The target was 6-carboxy-5,6,7,8-tetrahydropterin synthase from Chlorobiales, or possibly one domain of it: MRKEPVKTELCLKFEFCASHSLSVREEPHEHLWRVSVSLSGEIQHGMIVNLPDVRQAFEAVLAPLRHSFLNENPILPSDAQATPTCETLSAFLFNAFDECLTKAFKPQNPTVQLGSVEVAICEPTGFEWGSVKRTRA

The starting binder was a nanobody, numbered sequentially rather than by an antibody scheme: QVQLVESGGGLVQAGGTLKLSCAASGSTFNPSLTAWYRQAPGKQRELVASINKNGETYYADSVKGRFTISKDNAENTLYLRMNSLKPEDTAVYYCKAFSSSGGRLHYYWGQGTQVTVSS

Folding the sequences together gives this model.
């Protein structure tokens, strides 16, 4: 007897360094940021999507953030520029990655869907202070 | 390239007033945060006051109520007005600015100006 179909998730991980400021009391300073992305979809020709292709597309979304001062980065919306936090970055990246999937990958696999984006803020040593995960409802 | 030049330092009697200036070269200089630091002989450099683009300010407890940071965007100049000066305020005062260009953060230090407060 066959069981009901299972969902398959493709998990992708990224890092970038960028500076932010949340207080005039402290100098702007750099953090390591970690981004975890989950995608779902039916497997077609052995894949949900081509892993190198989706990594390259998502790297293109992240590239303008690398080594930038997030509070004055023009690709970020005004709320993310005002308070560049895990919350506002995860909201921005969820929308940006979802748009990227829709334009570049759904034509080949209409079942592909962005499941979640998690943004973590870390010390330079890699110690993770905290994270926010934005999930499709 | 941005250069910061401090001026207005000197010798003053205790209780006196000085106004330091930090002029930035370049007409396109629009810092995200500017600050005054000081370094007394044998001590580490310490933050004195800061101001951001929105005009929000911070003061170290040792100077709060006596010092006022301000800026003049038209003249690209940062100021520190120092009232009720004390011998312990004797130090080299440095300005520092954080500026964004193309989304990238840069920082600049001035060369410093000496403030000496005599008893």
């Amino acid at each position: 007897m066959r069981k009901e179909p299972v969902k398959t998730e493709l998990c992708l991980k990224f890092e970038f360094c960028a500076s932010h400021s949340l207080s005039v009391r402290e100098e702007p300073h750099e953090h390591l940021w970690r981004v975890s992305v989950s995608l779902s979809g039916e497997i077609q020709h052995g894949m949900i999507v081509n892993l190198p292709d989706v990594r390259q597309a998502f790297e293109a979304v992240l590239a303008p953030l690398r080594h930038s001062f997030l509070n004055e980065n023009p690709i970020l919306p005004s709320d993310a520029q005002a308070t560049p936090t895990c919350e506002t970055l995860s909201a921005f990246l969820f929308n940006a990655f979802d748009e990227c999937l829709t334009k570049a990958f759904k034509p080949q696999n209409p079942t592909v869907q962005l499941g979640s984006v998690e943004v973590a803020i870390c010390e330079p040593t890699g110690f993770e202070w905290g994270s926010v995960k934005r999930t499709r409802a | 390239q941005v250069q910061l030049v401090e001026s207005g330092g000197g010798l003053v009697q205790a209780g006196g007033t000085l106004k330091l200036s930090c002029a930035a070269s370049g007409s396109t200089f629009n810092p995200s945060l500017t600050a005054w630091y000081r370094q007394a002989p044998g001590k580490q450099r310490e933050l004195v006051a800061s101001i951001n683009k929105n005009g929000e300010t911070y003061y170290a407890d040792s100077v709060k109520g006596r010092f006022t940071i301000s800026k003049d965007n038209a003249e690209n100049t940062l100021y520190l007005r120092m009232n009720s000066l004390k011998p312990e305020d004797t130090a080299v005062y440095y300005c520092k600015a954080f500026s964004s260009s193309g989304g990238r953060l840069h920082y600049y230090w001035g060369q410093g100006t000496q403030v000496t407060v005599s008893s």

The site lay mainly on two loop segments of the target, Ser21 to Pro28 and His67 to Glu72. The nanobody met it with all three complementarity-determining regions (CDRs) and framework Tyr37. All structures and outcomes below were computed, and none was measured experimentally. Each mutant was compared with the parent sequence, the best design up to that point.

Under Ser100→Thr, in CDR3, interaction with the target was predicted to be favoured. Serine had rested against target Glu72, whereas threonine hydrogen-bonded to it and packed against target Phe69. The added methyl group may have helped orient the hydroxyl. This mutant became the parent sequence.

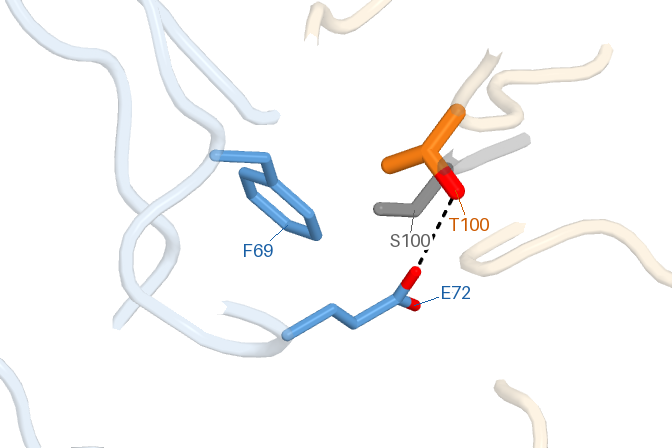
Ser100→Thr beside target Phe69 and Glu72, with the old side chain in gray, the new one in orange and target residues in blue. Throughout, dashed lines are the polar contacts of just the one model drawn; the text goes by what most predictions agree on, which may be fewer bonds.

Lys96→His, in CDR3, was predicted to make the nanobody bind far worse. Lysine had lain against target Glu27 and formed a salt bridge with it, while the mutant had no reliable pose. Histidine, shorter and mostly uncharged, probably could not maintain that pairing. Lys96 was kept.

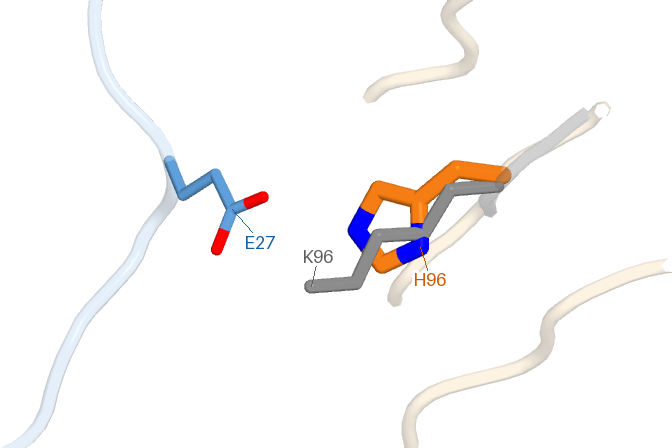
Lys96→His near target Glu27, with the mutant laid onto the earlier design's pose.

Introducing Ser32→Tyr + Thr57→Ile raised the predicted affinity. In CDR1, Ser32 had touched target Phe69 and hydrogen-bonded to Glu72; tyrosine gave up that bond but spread across Ser21, Phe69, Asn71 and Glu72. CDR2 residue 57 only grazed target Val24 before and after. Elsewhere, binder Glu56 gained contact with Val24, and binder Thr100 lost contact with Phe69. The ring's broader packing was a plausible cause, although the pair could not be separated here. Both mutations were carried forward.

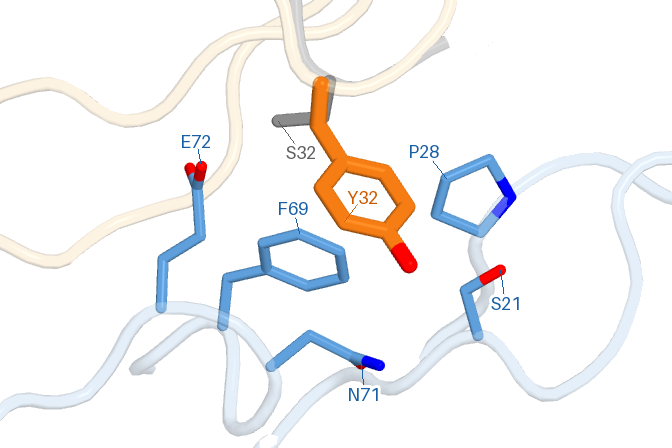
Ser32→Tyr among target Ser21, Pro28, Phe69, Asn71 and Glu72.

In the Ser50→Trp mutant, predicted recognition of the target was much poorer. This CDR2 serine had hydrogen-bonded to the backbone of target Val24. With tryptophan the binder could not be placed reliably, suggesting too little room for an indole so near the target's main chain. The mutation was dropped.

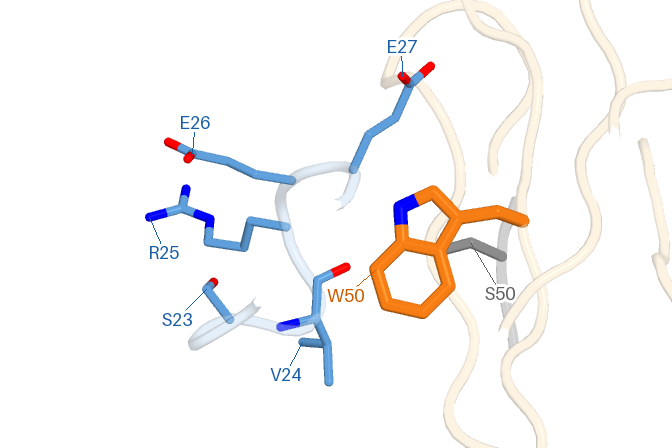
Ser50→Trp beside target residues Ser23 to Glu27.

Much weaker binding was computed for Ser50→Leu. Leucine replaced the backbone hydrogen bond with packing against target Val24 and Arg25, but binder Leu33 lost its own contact with Val24. The larger side chain may have nudged the loop away from its other partners. Ser50 remained.

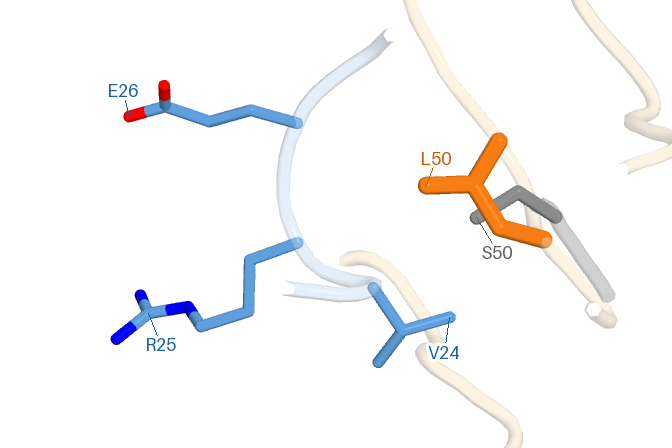
Ser50→Leu beside target Val24, Arg25 and Glu26.

Under Tyr32→Ser + Leu105→Ala, interaction was predicted to be strongly disfavoured. The mutations removed both the ring covering target Phe69 and its neighbours and the CDR3 leucine lying against target Pro28 and Phe69. No dependable pose emerged. Too much nonpolar contact had probably gone, though neither mutation could be blamed alone. Neither was retained.

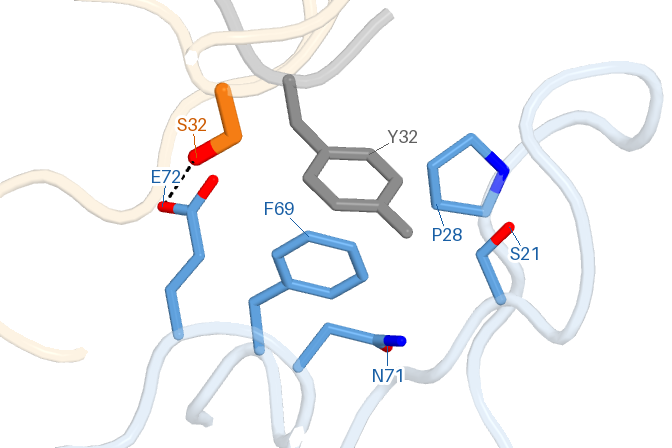
Tyr32→Ser among target Ser21, Pro28, Phe69, Asn71 and Glu72.

Tyr32→Asn was predicted to make the nanobody bind much worse. Like the original serine, asparagine touched target Phe69 and hydrogen-bonded to Glu72, and binder Thr100 returned to Phe69. The contacts with target Ser21 and Asn71 were lost, however. This single mutation suggested that the ring's coverage was worth more than the hydrogen bond, and Tyr32 stayed.

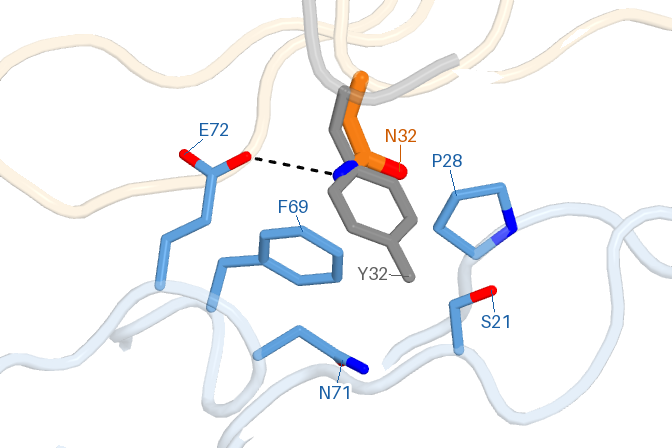
Tyr32→Asn among target Ser21, Pro28, Phe69, Asn71 and Glu72.

Introducing Phe98→Leu into CDR3 sharply lowered the predicted affinity. Phenylalanine had packed against target Glu27 and Pro28, whereas leucine left the pose uncertain. Aromatic faces pack well on proline rings, so hydrophobicity alone was probably insufficient. Phe98 was kept.

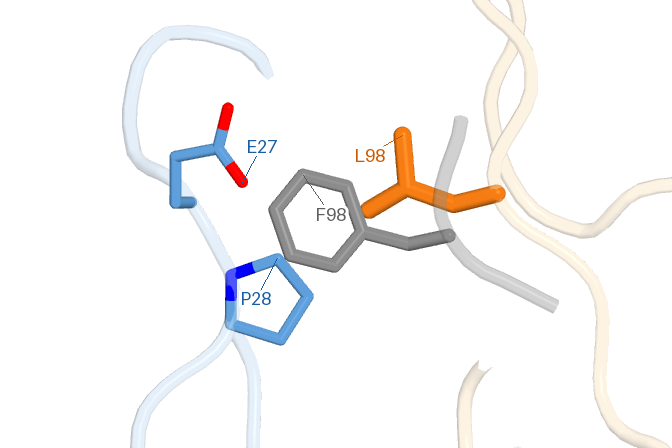
Phe98→Leu beside target Glu27 and Pro28.

In the Ser50→Ala mutant, predicted recognition was essentially intact. Alanine lost the hydrogen bond to target Val24 and only brushed that residue. The hydroxyl therefore seemed dispensable, which pointed to bulk as the problem with tryptophan and leucine. With no clear gain, the parent sequence kept serine.

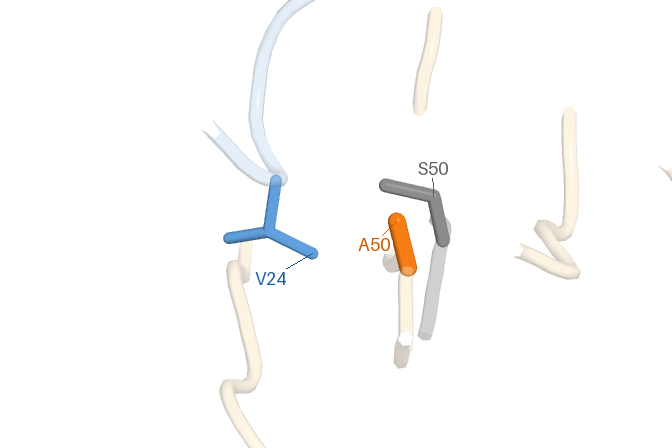
Ser50→Ala beside target Val24.

Far weaker binding was computed for Tyr32→Arg. The ring's packing around target Phe69 was removed, and no trustworthy pose remained. Although arginine could in principle pair with target Glu72, a flexible, charged chain apparently made a poor substitute for the ring. The mutation was discarded.

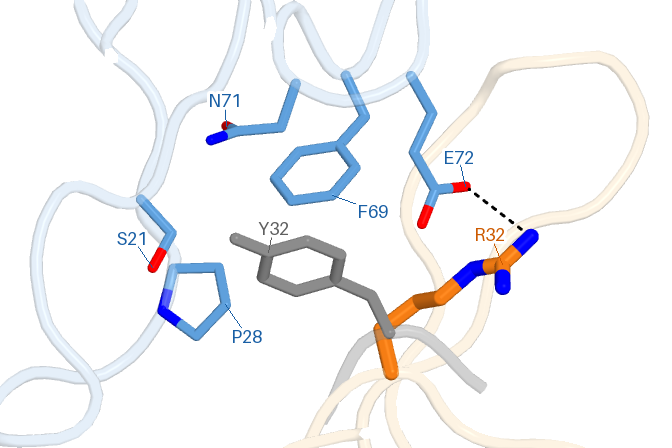
Tyr32→Arg among target Ser21, Pro28, Phe69, Asn71 and Glu72.

Under Leu33→Trp, in CDR1, interaction was predicted to be favoured. In the parent sequence, leucine had packed only against target Val24. Tryptophan lay along Val24, Glu26, Glu27 and Pro28 and hydrogen-bonded to the backbone at Val24 and Glu26. Binder Leu105 also reached target Ser19, on a strand, while binder Tyr32 left Ser21. An indole offers both a broad face and an NH donor, which probably suited the loop's exposed backbone. This mutant became the parent sequence.

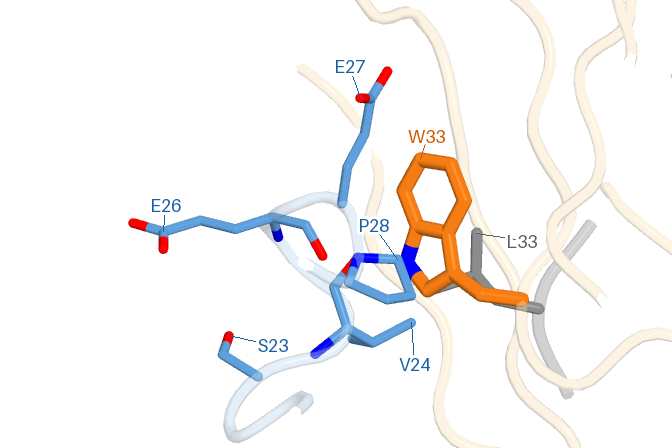
Leu33→Trp against target Ser23, Val24, Glu26, Glu27 and Pro28.

Tyr58→Pro, in CDR2, was predicted to make the nanobody bind far worse. Proline still touched target Val24 and Arg25, but binder Trp33 lost its packing on Val24 and its hydrogen bond to Glu26. Binder Tyr32 exchanged target Asn71 for Pro28, and binder Thr100 regained Phe69. Removing the aromatic ring or constraining the backbone may have shifted the whole interface. Tyr58 was retained.

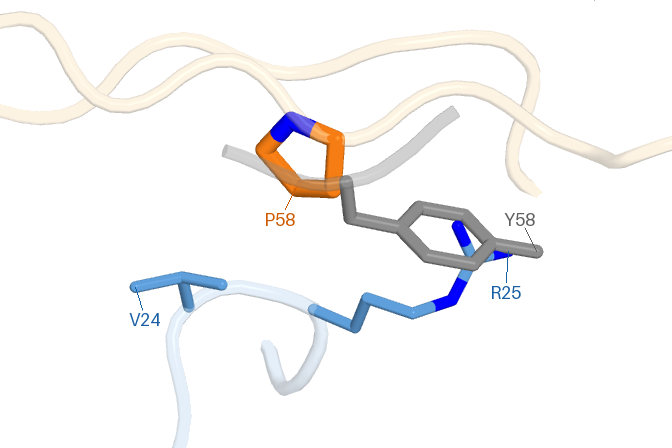
Tyr58→Pro beside target Val24 and Arg25.

Introducing Ser50→Leu into the Trp33-bearing parent sequence greatly lowered the predicted affinity. Leucine again traded the hydrogen bond for packing against target Val24 and Arg25. Binder Trp33 and Tyr58 both lost contact with Val24, although binder Thr100 gained Phe69. As before, leucine seemed to crowd out its neighbours, and it was not adopted.

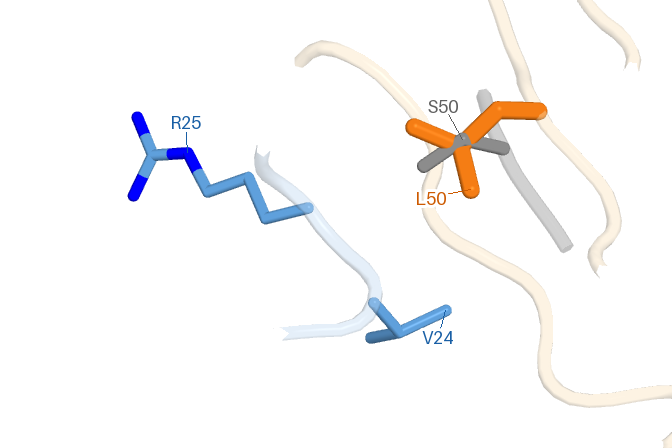
Ser50→Leu beside target Val24 and Arg25.

In the Tyr32→Gln + Tyr58→Val mutant, predicted recognition was much poorer. Glutamine kept target Phe69 and Glu72 but not Asn71, and valine still touched target Val24 and Arg25. Binder Trp33 lost both backbone hydrogen bonds and its packing on Val24. The two tyrosines may have helped seat the indole, but their separate roles were unresolved. Both were kept.

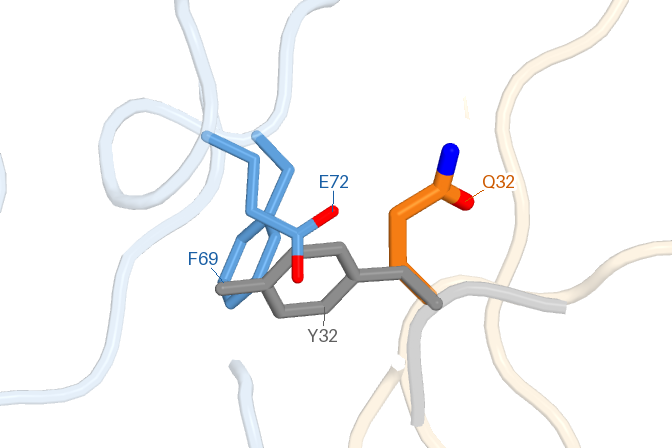
Tyr32→Gln beside target Phe69 and Glu72, with the old binder laid onto the new pose.

Essentially unaltered binding was computed for Arg104→Ala, in CDR3. Arginine had rested on target His67, whereas alanine merely skimmed His67, Ser68 and Phe69. The long, charged side chain thus appeared to contribute little. The parent sequence was left unchanged.

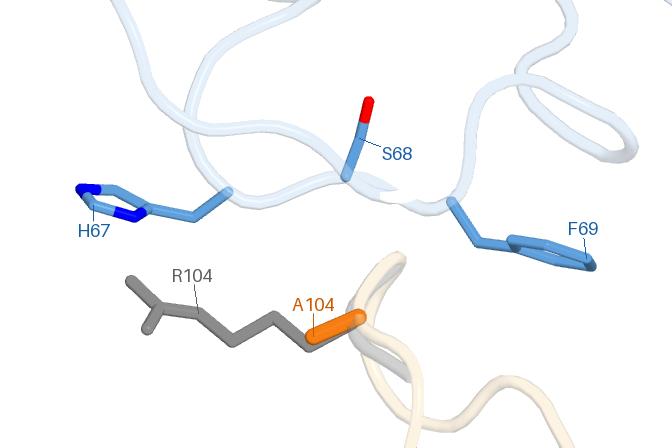
Arg104→Ala near target His67, Ser68 and Phe69.

Under Ser50→Arg, interaction was predicted to be strongly disfavoured. The small residue bonded to target Val24 gave way to a long one, and no reliable pose was found. Any attraction to target Glu26 or Glu27 was presumably outweighed by lack of space, consistent with the other bulky replacements. Ser50 stayed.

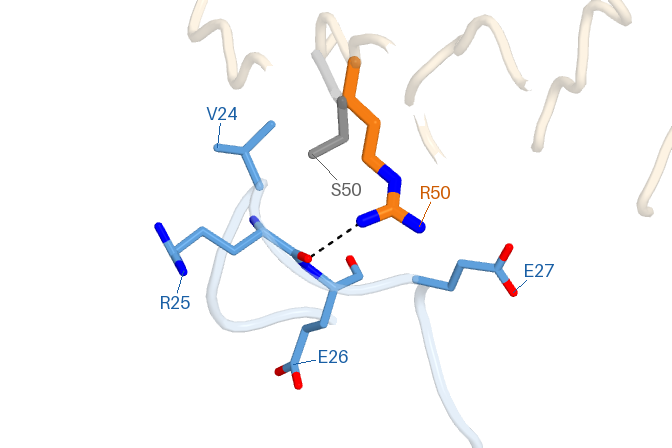
Ser50→Arg beside target residues Val24 to Glu27.

The best design carried Ser32→Tyr + Leu33→Trp + Thr57→Ile + Ser100→Thr, had a confidently modelled interface, and was predicted to bind far better than the starting nanobody: QVQLVESGGGLVQAGGTLKLSCAASGSTFNPYWTAWYRQAPGKQRELVASINKNGEIYYADSVKGRFTISKDNAENTLYLRMNSLKPEDTAVYYCKAFSTSGGRLHYYWGQGTQVTVSS

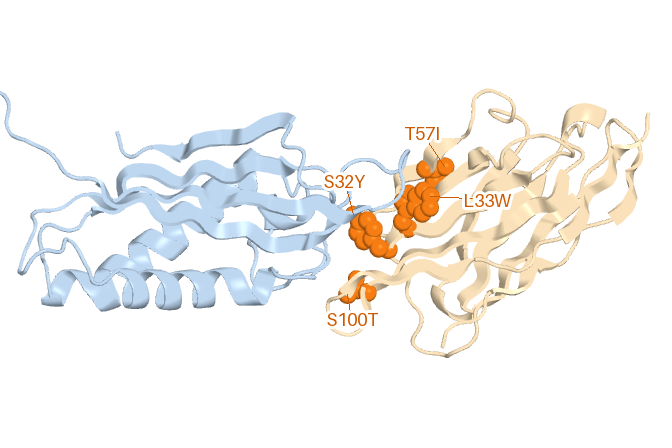
The whole final complex, with the target in pale blue, the binder in pale orange and side chains that differ from the start as orange spheres.

Overall, the predictions favoured broad aromatic side chains laid across the two target loops. Along target Val24 to Pro28, these were binder Trp33, which also bonded to the backbone, Phe98 and Tyr58, with binder Lys96 supplying a positive charge for target Glu27. Around target Phe69 and Glu72, they favoured tyrosine at binder position 32 and threonine at 100. Binder Leu105 spanned both loops but was never tested alone. The binder's Tyr37 hydrogen bond to target Glu27, Lys53 salt bridge to Glu72 and Gly103 backbone bond to Phe69 were present in both the starting and final designs but went untested. Binder position 104 tolerated alanine, and position 50 needed a small residue, serine or alanine. The predictions disfavoured bulk at 50, histidine at 96, proline at 58, and smaller or non-aromatic replacements at 32 and 98.